# Tuning an antibody against a Treponema parvum transcriptional regulator

The target is a winged helix-turn-helix transcriptional regulator from Treponema parvum, possibly one domain of it: MDIEKIYNAFREEIPVFTAFSDDERFKLFLRILQAGETGIHVNAVKALSHLSRPAVSHHLKILKTCGLIDFRKSGTKIYYYVSCKDKFSKLKKNLSILSQGIQDTDLEEIASSDEIKEILGSDK

The starting binder is an antibody Fv with heavy and light chains: VH: QVHLVQSGAEVKEPGSSVTVSCKASGGDFDDLAVSWVRQAPGQGLEWMGGIEAFPADTTSAQRFQGRVTFTADESTTTVYMDLSSLRSDDTAVYYCARLEISPERPPSSDGYYLMASWGQGTLVTVSS VL: EIVMTQSPATLSLSSGERATLSCRASRSVSNYLAWYQQKPGQAPRLLIYDASKRATGFSARFAGSGSGTEFTLTISSLQSEDSAIYYCQQADLGMRFTFGQGTKVEIK

Folding the sequences together gives this model.
Amino acid sequence: MDIEKIYNAFREEIPVFTAFSDDERFKLFLRILQAGETGIHVNAVKALSHLSRPAVSHHLKILKTCGLIDFRKSGTKIYYYVSCKDKFSKLKKNLSILSQGIQDTDLEEIASSDEIKEILGSDK
Amino acid sequence: QVHLVQSGAEVKEPGSSVTVSCKASGGDFDDLAVSWVRQAPGQGLEWMGGIEAFPADTTSAQRFQGRVTFTADESTTTVYMDLSSLRSDDTAVYYCARLEISPERPPSSDGYYLMASWGQGTLVTVSS
Amino acid sequence: EIVMTQSPATLSLSSGERATLSCRASRSVSNYLAWYQQKPGQAPRLLIYDASKRATGFSARFAGSGSGTEFTLTISSLQSEDSAIYYCQQADLGMRFTFGQGTKVEIK
């Protein structure tokens, strides 16, 4: 098992976990997902939420920045859609690697390895 | 802090159009939200509308719909206000103002925008 | 649209007096109300937010109060540098704004 590889893979996924850690943000993501491949107009996204319009914009920015949603223009209108199939395929792969590692590995031995000590020291 | 610098004064003919630029320095373009406010000589402040760089959205005051357009240029971190079909009562100082989420409120729930920083203003004179 | 009405239009007072400026909203804006100070030839400057919270750089002589439809800006012990026009503004949660027409404060 390559602990450094597991760490580096999960480090890349931290933004996705952070993005889904807010219940209202996750609800907004699900509403965009429900609109399917045609997407949902920005005004409709903002109107569906009980949050202030700036608060909705804040959540949409987080979802966009981490690659979970994107937008496209159709004429003069902007539509949001879920854009994370590849990202989720990668996440699923990385979780499977960690899950297998947990099942197969003594955590005490991992914590004492030179690879983990180097990673933990360099990351502070 | 964000610093806003606007384009210079302009003299325009009735029926023409004007573009006022507002260059932002400091901060991230994706965090940029700008409101536009005008002030006719001896008059009060009048909100015109604004733009968010992301989620790429604009809002216009109802009285200016059809005449005003807001755009942004990421490469120069500049927002633009275009006002068309100018008339003499459009003579005013035009301000851009950076919008910031209210302090002490969670931005994720009931945060709202405040006009925290203002450009120096741009005088547009419509002569005829 | 929400109409913001300010009174009086002009307030002429002596240095050291208390100035009281009123702002009325045509419907409730909760406490999403700001005040701005504008001196001649300058851009407006954020003074009060959340109806009562003072922006950085303003003296404790400035105090805002009110909620719903009725708001007040008080300037205790008026100073010469306080001579300006003061605007109230509702901040719509939908990112739309309206201003009152302004109250001019003058020192006699």

Residues are numbered sequentially along each chain, not by an antibody scheme. The target site centers on a loop carrying Leu51 and Ser52 and the helix that follows, with Arg53, Pro54, Ser57, His58 and Lys61. Lys46 lies in a neighboring helix, and Phe71 and Tyr80 lie on strands.

All structures and binding outcomes here are computed, not measured. Each mutant is built on and compared with the template, the best design so far.

## 1. Light p.Met95Asp

Light Met95, in CDR-L3, packs against target Arg53 and Pro54. With aspartate here, the binder is predicted to bind far more readily.

Asp95 keeps that packing and adds a salt bridge to Arg53, against which light Leu93 now also packs. Pairing the arginine's positive charge probably explains the gain. This mutant becomes the template.

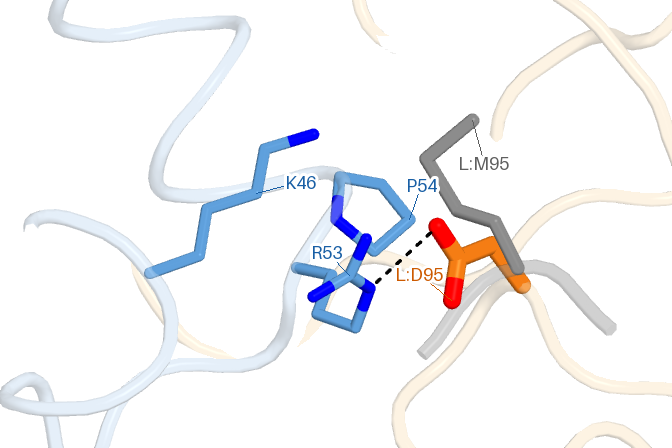
Light p.Met95Asp is shown near target Lys46, Arg53 and Pro54, with the old side chain gray, the new one orange and target residues blue. Each close-up shows one of several predicted models, with close polar atoms joined by dashes; some don't hold up in repeat predictions, and the text doesn't count them.

## 2. Heavy p.Glu52His and p.Ser109Gly

Heavy Glu52, in CDR-H2, forms a salt bridge with target Lys46 and a hydrogen bond to Ser57. Heavy Ser109, in CDR-H3, only grazes target Leu51, Ser52 and Ala55. The predicted result is a large loss of binding, so the template stays.

No reliable pose emerges. Losing the acid beside Lys46 is a plausible cause, but the replacements cannot be separated.

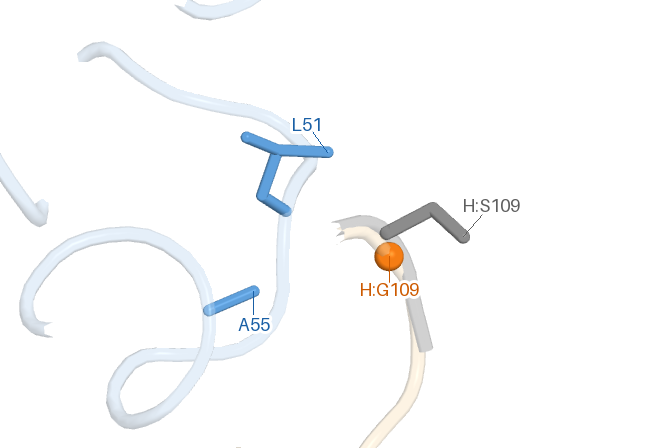
Heavy p.Ser109Gly is shown near target Leu51 and Ala55.

## 3. Heavy p.Pro107Glu and light p.Asp95Glu

Heavy Pro107, in CDR-H3, rests against target His58, while light Asp95 pairs with target Arg53. With both replaced, recognition is expected to deteriorate, and neither change is kept.

Glu107 packs against and hydrogen-bonds to His58, and Glu95 retains the salt bridge and packing. The contacts do not explain the decline.

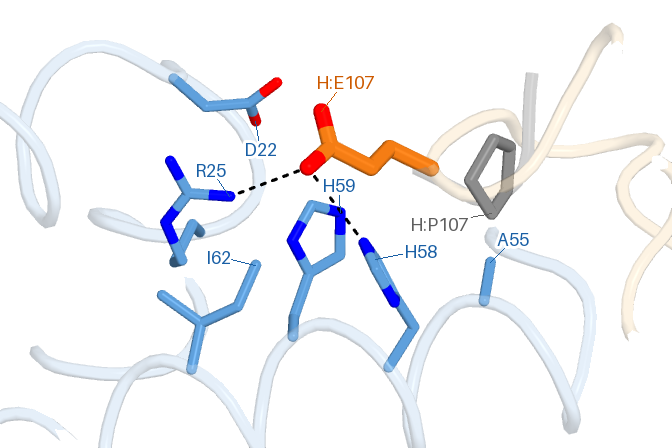
Heavy p.Pro107Glu is shown with surrounding target residues, including Asp22, Arg25, His58 and His59.

## 4. Heavy p.Glu52Lys

This replacement reverses the charge of the residue contacting target Lys46 and Ser57. In modelled binding, it is a large step backward and is dropped.

The complex cannot be placed with confidence. Lysine facing Lys46 would likely turn attraction into repulsion.

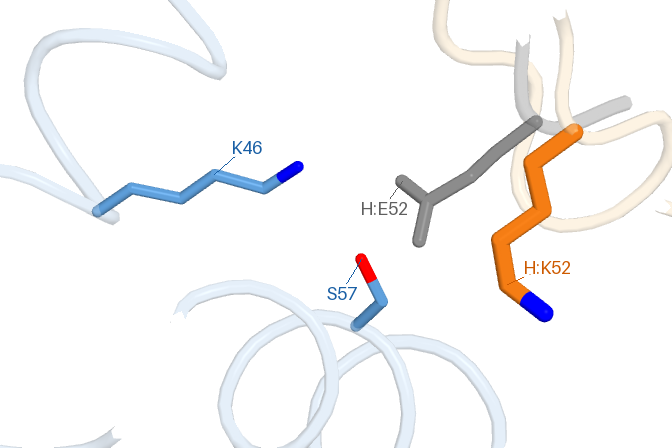
Heavy p.Glu52Lys is shown beside target Lys46 and Ser57.

## 5. Light p.Asp95Phe

An aromatic ring replaces the aspartate lying against target Arg53 and Pro54. The binder is predicted to bind far less readily, so Asp95 stays.

There is no dependable pose. Phenylalanine cannot form the salt bridge, but neither could the original methionine, which did dock. The rigid ring may also fit poorly.

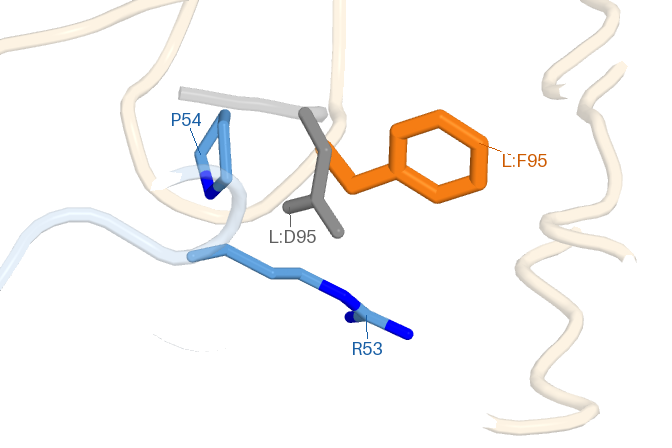
Light p.Asp95Phe is shown beside target Arg53 and Pro54.

## 6. Heavy p.Glu52Asp and p.Tyr113Val

The acid contacting target Lys46 and Ser57 is shortened, and heavy Tyr113, which packs on target Pro54 from CDR-H3, becomes valine. The computed result is a large loss relative to the template, which is retained.

The docking is uncertain. Aspartate may fall short of its partners, valine may cover Pro54 poorly, or both.

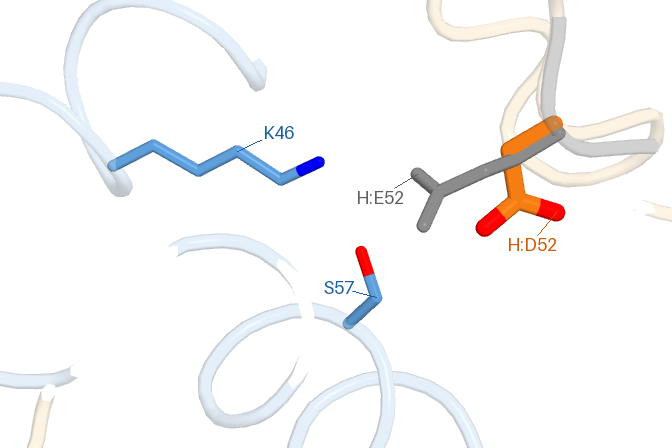
Heavy p.Glu52Asp is laid onto the template's pose beside target Lys46 and Ser57.

## 7. Heavy p.Thr58His and light p.Leu93Gly

Heavy Thr58, in CDR-H2, has no consistent target contact. Light Leu93, in CDR-L3, packs against target Arg53, and their backbones share a hydrogen bond. Recognition is predicted to deteriorate sharply, and both replacements are discarded.

No convincing pose results. Glycine removes the packing side chain and may loosen the loop, though the histidine could also contribute.

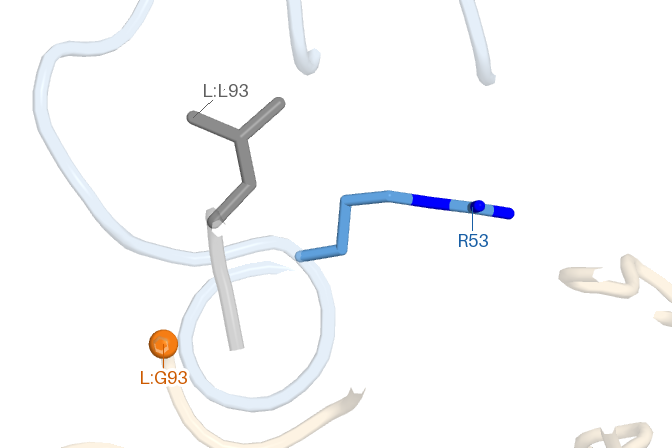
Light p.Leu93Gly is shown beside target Arg53.

## 8. Heavy p.Tyr113Asn

The tyrosine against target Pro54 now changes alone, to a small polar residue. For predicted binding, this is a major setback, and Tyr113 stays.

The model finds no trustworthy pose. Aromatic rings stack well against proline, and asparagine probably cannot supply that surface.

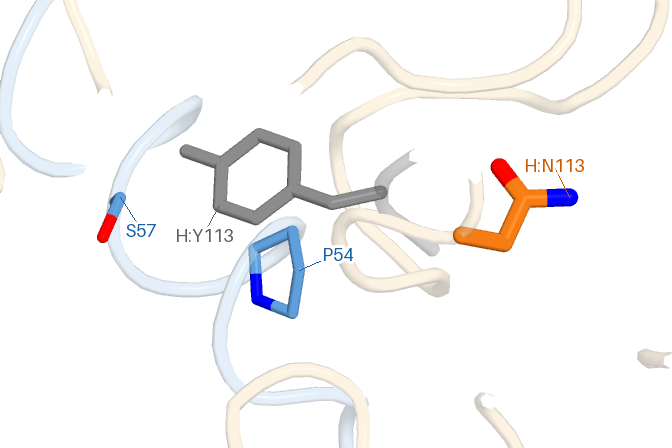
Heavy p.Tyr113Asn is laid onto the template's pose beside target Pro54 and Ser57.

## 9. Heavy p.Glu52Ser

A short, neutral side chain replaces the glutamate reaching target Lys46 and Ser57. The binder is expected to bind much less readily, leaving the template unchanged.

Again the pose is unresolved. Serine brings no repelling charge, which suggests that glutamate's own interactions matter.

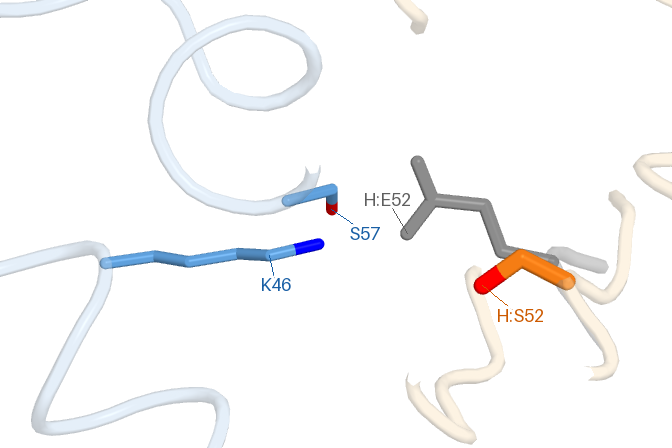
Heavy p.Glu52Ser is shown beside target Lys46 and Ser57.

## 10. Heavy p.Tyr113Leu and light p.Asp95Gly

Both original residues touch target Pro54, and light Asp95 also pairs with target Arg53. The prediction is a large loss of binding, so neither replacement is carried forward.

No credible pose appears. Removing both the ring and the acid plausibly undermines this patch, but leucine's own effect remains unknown.

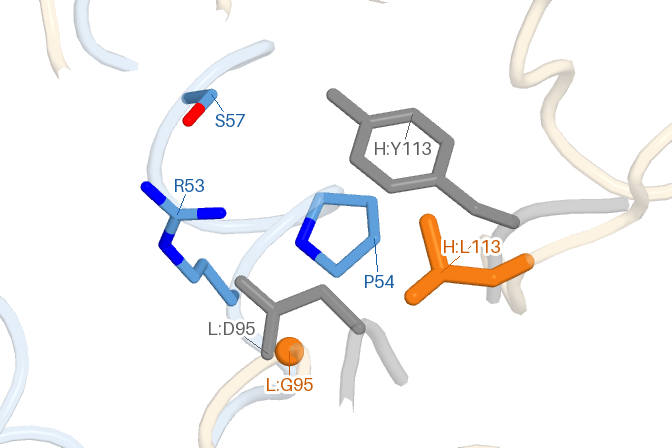
Light p.Asp95Gly and heavy p.Tyr113Leu are shown near target Arg53, Pro54 and Ser57.

## 11. Heavy p.Asp30Glu and light p.Gly94Leu

Heavy Asp30, in CDR-H1, hydrogen-bonds through its backbone to target Lys61. Light Gly94, in CDR-L3, just brushes target Pro54. Modelled recognition deteriorates greatly, and the template stands.

The binder has no well-defined placement. Leucine might crowd Pro54 or strain a turn suited to glycine, but neither replacement is tested alone.

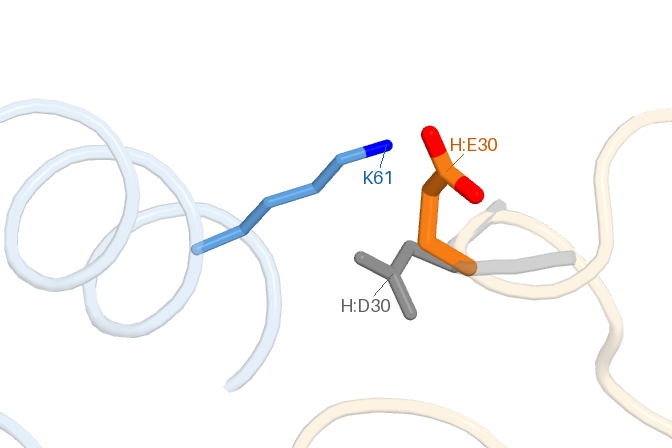
Heavy p.Asp30Glu is shown beside target Lys61.

## 12. Heavy p.Ile101Tyr

Heavy Ile101, in CDR-H3, packs against target Pro54. In terms of predicted binding, tyrosine is an improvement and enters the template.

Tyr101 still packs on Pro54, extends to target His58 and hydrogen-bonds to the Pro54 backbone. Its broad ring and polar tip probably suit this helix surface better.

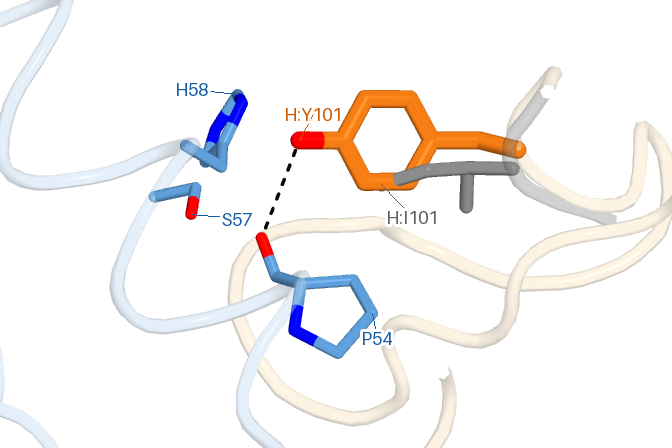
Heavy p.Ile101Tyr is shown near target Pro54, Ser57 and His58.

## 13. Heavy p.Asp57Asn and p.Gly111Gln

Heavy Asp57, in CDR-H2, packs on target Val42 and forms salt bridges with Lys46 and Arg53. Heavy Gly111, in CDR-H3, hydrogen-bonds through its backbone to target Ser52. This mutant is predicted to bind far less readily and is set aside.

Gln111 keeps the backbone bond, whereas Asn57 only skims Val42, Asn43, Lys46 and Arg53. The lost charge is the likelier cause, although it is not isolated.

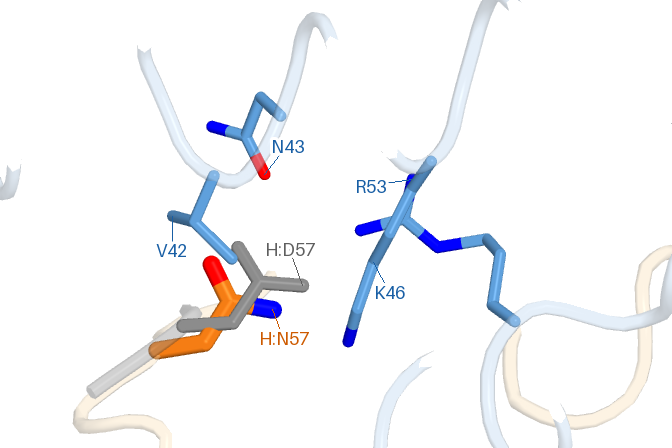
Heavy p.Asp57Asn is shown near target Val42, Asn43, Lys46 and Arg53.

## 14. Heavy p.Asp31Asn and p.Pro107Ser

Heavy Asp31, in CDR-H1, forms a salt bridge with target Lys61, and heavy Pro107 packs on target His58. The computed result is a gain in binding, and both replacements are kept.

Asn31 hardly reaches Lys61, and Ser107 makes no stable contact. Elsewhere, heavy Ser109 gains a hydrogen bond to target Asp22 and packing on Glu24, while heavy Tyr101 adds packing on target Ala55. Tyr101 loses its hydrogen bond to Pro54, and heavy Ser108 its backbone bond to target His59. Removing proline may let CDR-H3 resettle, but neither replacement alone can be credited.

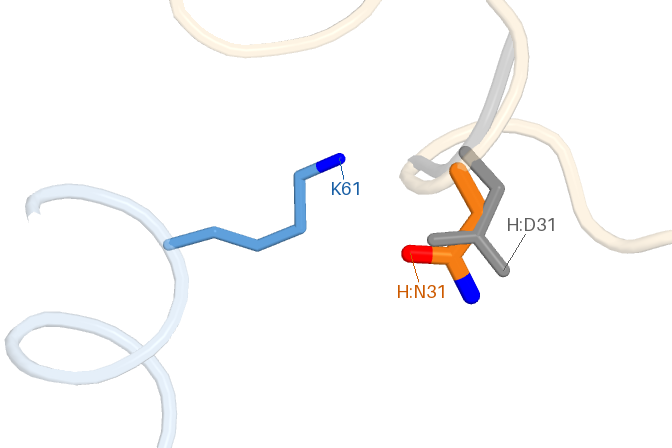
Heavy p.Asp31Asn is shown beside target Lys61.

## The resulting design

The best design combines light p.Met95Asp with heavy p.Ile101Tyr, p.Asp31Asn and p.Pro107Ser. It is predicted to bind far better than the start, with moderate confidence in the modelled interface.

Its sequence is: VH: QVHLVQSGAEVKEPGSSVTVSCKASGGDFDNLAVSWVRQAPGQGLEWMGGIEAFPADTTSAQRFQGRVTFTADESTTTVYMDLSSLRSDDTAVYYCARLEYSPERPSSSDGYYLMASWGQGTLVTVSS VL: EIVMTQSPATLSLSSGERATLSCRASRSVSNYLAWYQQKPGQAPRLLIYDASKRATGFSARFAGSGSGTEFTLTISSLQSEDSAIYYCQQADLGDRFTFGQGTKVEIK

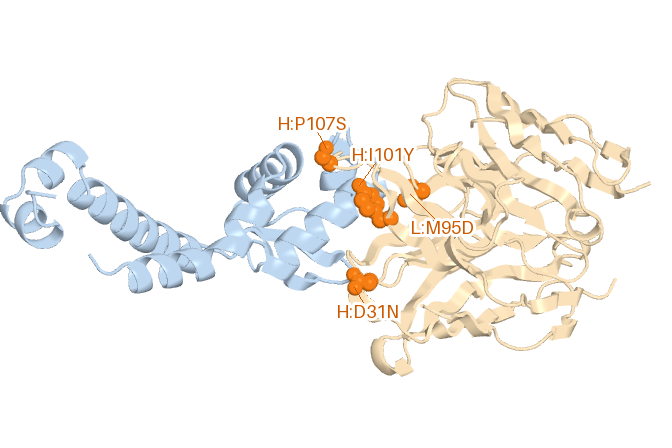
The final complex shows the target in pale blue, the binder in pale orange and side chains differing from the start as orange spheres.

## What this target wants

The predictions favor acids facing target Lys46 and Arg53: glutamate at heavy 52, and aspartate at heavy 57 and light 95. The salt bridge to target Lys61 appears dispensable, at least alongside heavy Ser107.

They also favor tyrosines at heavy 101 and 113 against target Pro54. Heavy Phe54 and Pro55, never varied, pack against target Phe71 and Tyr80 respectively. Light Leu93 lies along target Arg53, while heavy Ser109, Asp110 and Gly111 supply hydrogen bonds around target Asp22, His59 and Ser52.

The models argue against neutralizing or reversing heavy Glu52, shrinking heavy Tyr113, or placing a bulky ring at light 95. Changes to heavy Asp57 or light Leu93 and Gly94 also warrant caution, though that evidence comes only from paired replacements.